Engineer: The target is a cyclase from Pontibacter: MGYLLIRHEVNDFDHWKTAYNEHKGAREKAGLRDLYLLQNKYNHNEVVILFETENDHRAQDFIESEDLKKAMERAGVVGMPEIRMLEGESAHV

The starting nanobody, numbered sequentially along its chain, is: ELQLVESGGGLVQAGGSLTVSCAASGRLYFISSAAWSRQAPGKERELVAGIELWGKAHYADTVKGRFTISRDNAKNTLYLQMNSLKPEDTAMYYCAASEDSRVVEDSRYTYWGQGTQVTVSG

The predicted pose of the binder on its target:
């Protein structure tokens, strides 16, 4: 099971969250399932998102896409996001 | 596992051109940003050029205008086109990759090749 971590700063969380929700179809098409959406406690405009990935190639294609780049620009993402493709297991308790 | 292998180094005359290449295995899963660094004899390794996930290039001042970094994701290959070469460009050139989508300082790259020698005579 694969995972995708994205961390970035945004101009305005509420604006970003609306755009994030509107972009859900693209994530679903890429085989991403939202696991956690987190904010830095001391900077609420720093956002960390963790996804479960169905397929590494589809996730990589999504990451490299012009669609994602433009979506992040429209959502007010500041600079280049930090992105990690990960593997592991759930730590459910 | 990510492996990086450089090629295309050699001897070239001052004012000449050379392209070095870096082949990556497993690149599909890792390379968010990639870079070329160089180390001349007796000097610290320095970042020469970097390319972000979405293609934005960054250059050291000493090579800006002369060097071009590019990547071909379909072939998992990173390139450095070097024009107007000077004797000062003589160095071992290393390919590097990071899990960070941004170009970072040299010490933060996690994956490195073995290097390819570029020697500029004249």
């Amino acid at each position: 099971m694969g995972y995708l971590l994205i961390r970035h700063e945004v101009n305005d969380f509420d604006h970003w969250k609306t755009a994030y929700n509107e972009h859900k179809g693209a994530r679903e098409k890429a085989g991403l399932r939202d696991l956690y959406l987190l904010q830095n406690k001391y900077n609420h405009n720093e956002v960390v998102i963790l996804f479960e990935t169905e397929n590494d190639h589809r996730a990589q294609d999504f990451i490299e896409s012009e669609d994602l780049k433009k979506a992040m620009e429209r959502a007010g993402v500041v600079g280049m996001p930090e992105i990690r493709m990960l593997e592991g297991e759930s730590a459910h308790v | 596992e990510l492996q990086l292998v450089e090629s295309g180094g050699g001897l070239v005359q001052a004012g000449g051109s050379l392209t070095v290449s870096c082949a990556a295995s497993g690149r599909l899963y890792f390379i968010s940003s990639a870079a070329w660094s160089r180390q001349a004899p007796g000097k610290e390794r320095e970042l020469v050029a970097g390319i972000e996930l979405w293609g934005k290039a960054h250059y050291a001042d000493t090579v800006k205008g002369r060097f071009t970094i590019s990547r071909d994701n379909a072939k998992n290959t990173l390139y450095l086109q070097m024009n107007s070469l000077k004797p000062e460009d003589t160095a071992m050139y290393y390919c590097a990759a990071s899990e960070d989508s941004r170009v970072v300082e040299d010490s933060r790259y996690t994956y490195w090749g073995q290097g390819t020698q570029v020697t500029v005579s004249g």

Analyst: Nothing here has been assayed, so all structures and effects on binding are a model's predictions.

Engineer: What does the binder variant L28T/S101I do?

Analyst: It alters CDR1 and CDR3. The starting nanobody has no reliable placement on the target, so its contacts are unknown. Predicted affinity decreases. The variant's placement is also uncertain, leaving no structural explanation.

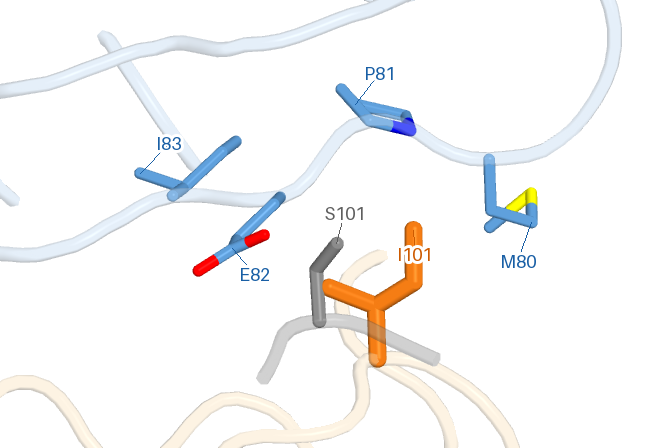
Binder change S101I near target M80, P81, E82 and I83, with the old side chain gray, the new one orange and target residues blue. Here and below, any dashes link polar atoms that lie close in one sampled model; the text goes by what most predictions agree on, which may be fewer bonds.

Engineer: What about D100E/S101L?

Analyst: Neither original CDR3 residue has a known partner. The pair is predicted to impair binding. It lengthens an acid and replaces a small polar residue with a hydrophobic one, but those effects cannot be separated.

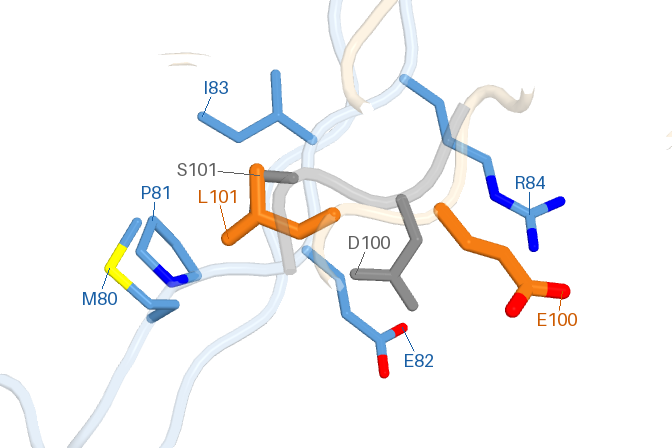
Binder changes D100E/S101L with target residues M80 through R84.

Engineer: And F30G, in CDR1?

Analyst: What F30 touches is unresolved. Predicted binding is about the same, so the parent sequence stays. In the variant, the G30 backbone hydrogen-bonds to target Q60, an interaction that needs no binder side chain.

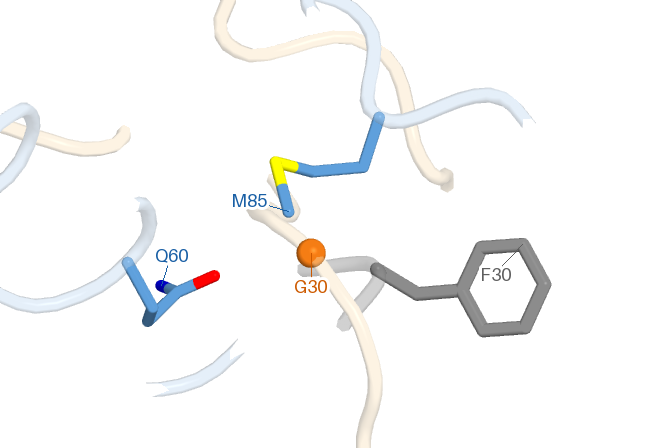
Binder change F30G beside target Q60 and M85.

Engineer: How does L28T/S101L fare?

Analyst: Again, the old residues have no assignable contacts. This is a poorer predicted binder, with no dependable pose. Each change has now appeared in two unfavorable pairs, though never alone.

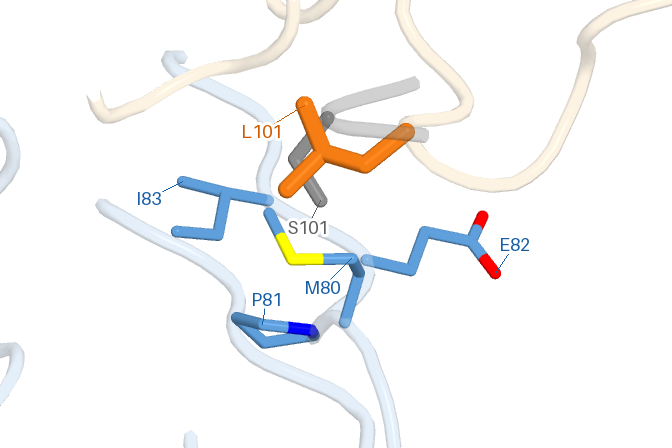
Binder change S101L near target M80 through I83.

Engineer: Suppose tyrosines go into CDR2 and CDR3, with L53Y/D100Y?

Analyst: The partners of L53 and D100 are unknown, and predicted affinity decreases. Added bulk or the lost negative charge could matter, but the structure is too uncertain to say.

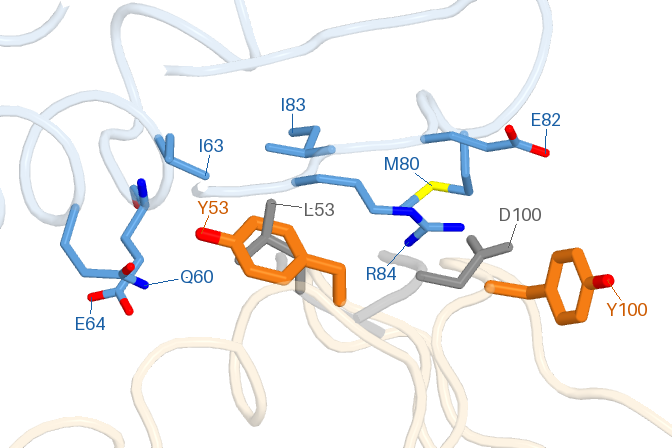
Binder changes L53Y/D100Y with target Q60, I63, E64, M80 and R84.

Engineer: What happens with W54D?

Analyst: This CDR2 tryptophan cannot be placed reliably in the parent sequence. Replacing it is predicted to diminish binding. The aspartate has no trustworthy contacts either, although trading a large aromatic ring for a small acid plausibly removes useful hydrophobic surface.

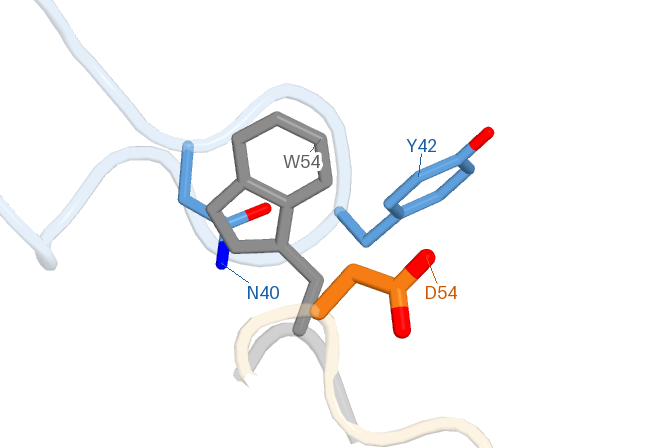
Binder change W54D near target N40 and Y42, with the old binder overlaid on the new pose.

Engineer: And S101I by itself?

Analyst: The surroundings of S101 are undefined, and the change is predicted to impair binding. No clear pose emerges, but isoleucine is unfavorable even without L28T. Perhaps this position suits something small or polar.

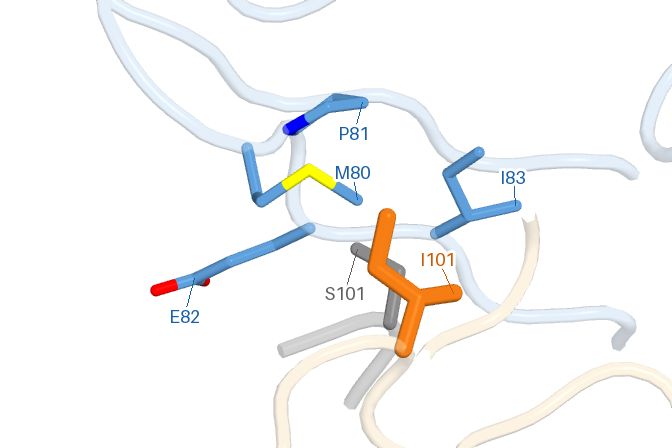
Binder change S101I alongside target M80 through I83.

Engineer: What does L53H do?

Analyst: L53 has no established contacts, and the variant is a poorer predicted binder. Histidine is more polar than leucine, which might matter, but its position on the target is unresolved.

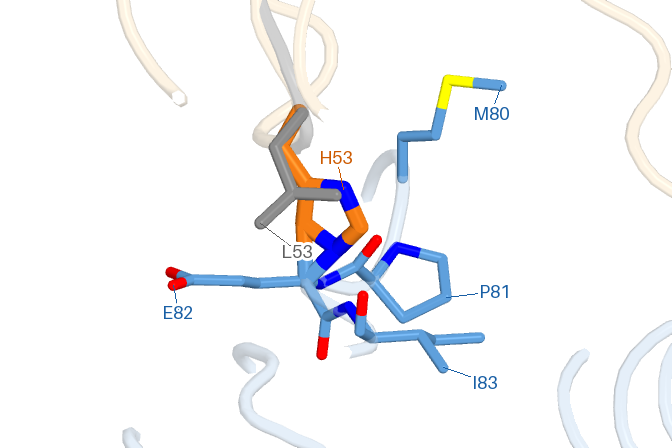
Binder change L53H near target M80 through I83, with the old binder superimposed on the new pose.

Engineer: How about L28S/W54Q?

Analyst: Two hydrophobic residues with unknown partners become polar. Predicted affinity decreases. With no credible pose and both changes made together, neither can be singled out.

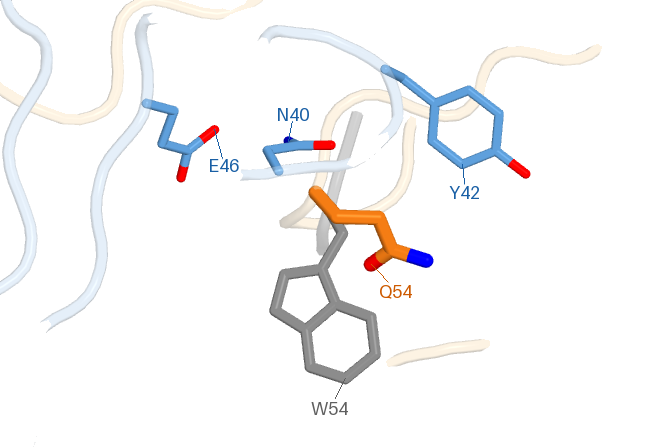
Binder change W54Q near target N40, Y42 and E46, with the old binder overlaid on the new pose.

Engineer: And E99Q/S101L?

Analyst: Contacts for the original CDR3 residues are uncertain. The combination is predicted to diminish binding, so the starting nanobody remains the parent sequence. A charge and a hydroxyl are lost, but there is no reliable interface to explain the result.

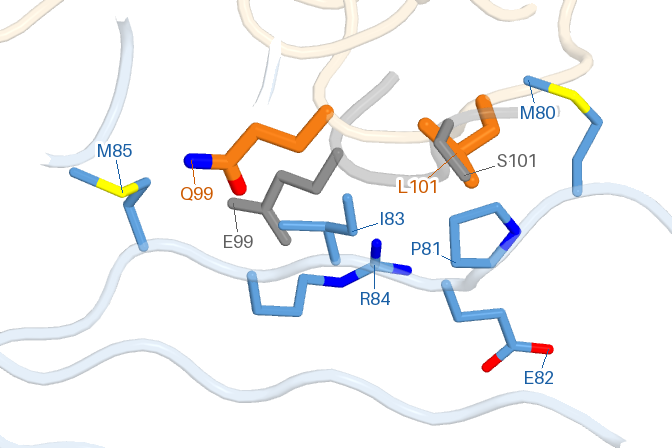
Binder changes E99Q/S101L with target M80 through M85.

Engineer: What comes of S32L?

Analyst: S32 lies in CDR1, with no identifiable partner. Predicted affinity increases greatly, and this variant becomes the parent sequence. The nanobody now has a defined pose, with L32 resting against I83 on a target strand. Leucine probably supplies a hydrophobic anchor that serine is too short and polar to provide.

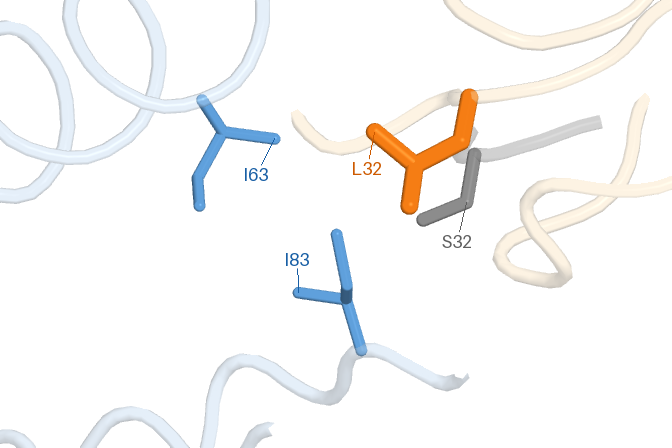
Binder change S32L beside target I63 and I83.

Engineer: From that parent sequence, what does F30W/L32I do?

Analyst: F30 lies against target M85 and hydrogen-bonds through its backbone to target Q60, while L32 meets target I83. The pair is predicted to impair binding and is not kept. W30 only grazes Q60, and I32 makes marginal contact with Q60, I83 and M85. Binder Y29 also loses its packing against target H57. The larger ring, the branching of isoleucine near the backbone, or both may unseat CDR1.

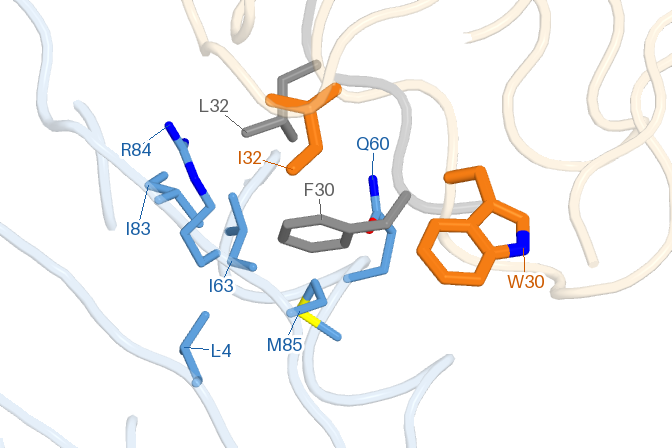
Binder changes F30W/L32I with target Q60, I63, I83 and M85.

Engineer: What about W54Q alone?

Analyst: In the parent sequence, W54 hydrogen-bonds to the backbone of target I63 and nestles among target E64, L68, K69, M72, M80 and P81. The variant is a far poorer predicted binder, so W54 stays. With glutamine, the nanobody can no longer be placed reliably. Glutamine can donate a hydrogen bond, but it probably cannot fill this largely hydrophobic pocket as an indole ring does, which also fits the W54D result.

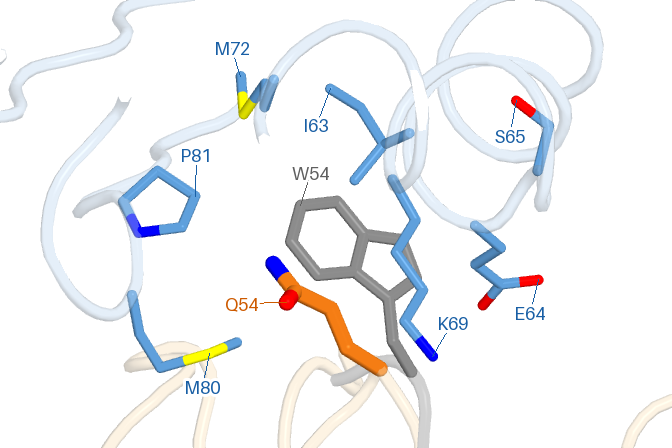
Binder change W54Q, with the variant laid onto the parent's pose, among target I63, E64, S65, K69, M72, M80 and P81.

Engineer: How does F30G behave with L32 present?

Analyst: Here F30 has its backbone bond to target Q60 and its contact with target M85. The change is predicted to improve binding and joins S32L in the parent sequence. G30 keeps the Q60 bond and gives up the M85 packing, so contacts alone do not explain the gain. Glycine may let the loop settle more comfortably around L32, which would fit its neutral effect when position 32 is serine.

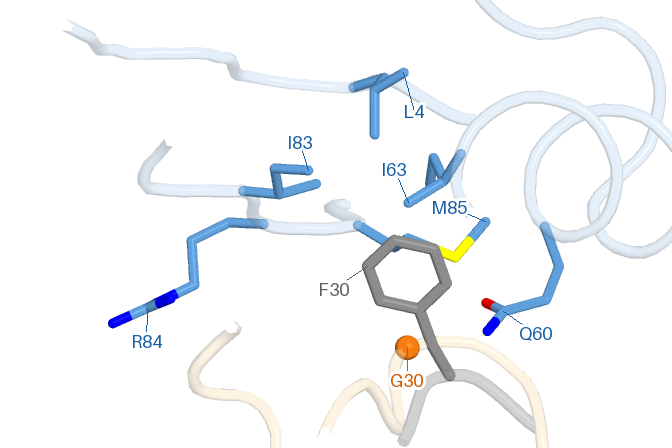
Binder change F30G with target L4, Q60, I63, I83 and M85.

Engineer: And its neighbor, I31L?

Analyst: I31 hydrogen-bonds to target Q60 through its backbone. Predicted affinity is essentially unchanged, and the parent sequence keeps isoleucine. L31 makes the same bond, which suggests that the main chain matters more here than the choice between these similar side chains.

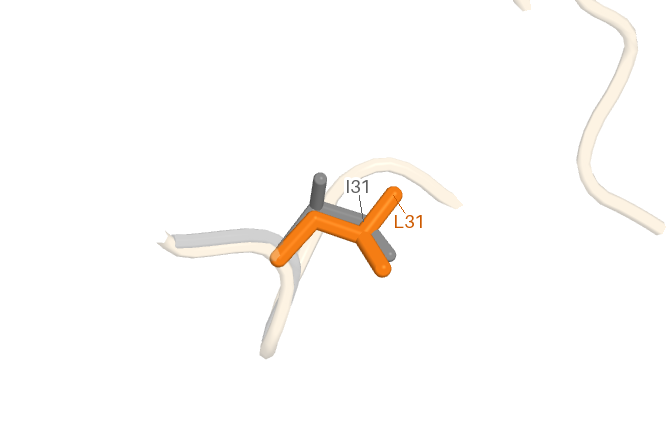
Binder change I31L, with no target residue near enough to be drawn.

Engineer: What does L28Y/R102S do?

Analyst: L28 in CDR1 only brushes target Q60, while R102 in CDR3 rests on target M80. Together the changes are predicted to boost binding, and both are kept. Y28 hydrogen-bonds to target H57. S102 has little contact with M80, but binder S101 now packs against it. Tyrosine's reach and hydrogen bonding may help, as may the room left by removing arginine, but neither change can take the credit alone.

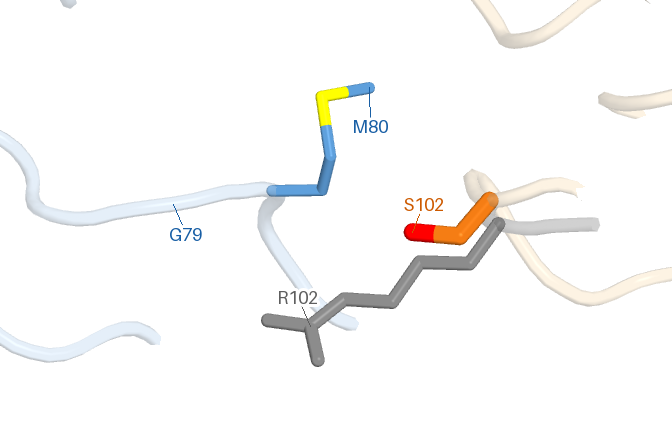
Binder change R102S beside target G79 and M80.

Engineer: Which variant ranks highest overall?

Analyst: The one carrying L28Y/F30G/S32L/R102S, a far better predicted binder than the start, with a confidently modelled interface: ELQLVESGGGLVQAGGSLTVSCAASGRYYGILSAAWSRQAPGKERELVAGIELWGKAHYADTVKGRFTISRDNAKNTLYLQMNSLKPEDTAMYYCAASEDSSVVEDSRYTYWGQGTQVTVSG

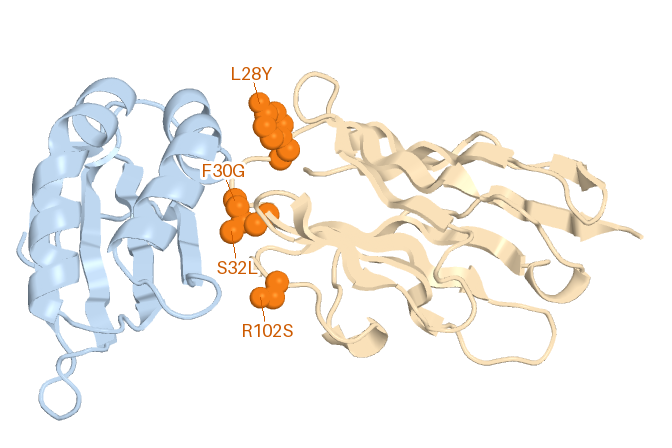
The whole final complex, with the target pale blue, the binder pale orange and side chains that differ from the start as orange spheres.

Engineer: What does this target want from a binder?

Analyst: The predictions favor two hydrophobic anchors above all: leucine at binder position 32 against target I83, and tryptophan at 54 in the pocket lined by target L68, M72, M80 and P81. In the final model, W54 also hydrogen-bonds to the backbone of target I63 and S65, while binder L53 lies against target I63 and E64.

In CDR1, they favor glycine at 30 once L32 is present, and accept isoleucine or leucine at 31, with both positions bonding through the backbone to target Q60. Binder Y29 covers target D56, H57, Q60 and M85. Tyrosine at 28, reaching H57, is favored together with serine at 102.

CDR3 meets the target's strand and adjoining loop with polar residues. The binder's E99 backbone hydrogen-bonds to target R84, and binder D100 forms a salt bridge with that arginine. The small binder residue S101 touches target M80 and bonds to the backbone of target P81.

The predictions argue against aspartate or glutamine at binder position 54, histidine at 53 and isoleucine at 101. Leucine at 101, tryptophan at 30, isoleucine at 32 and replacements for E99 or D100 also look unfavorable, though that evidence comes only from combined changes.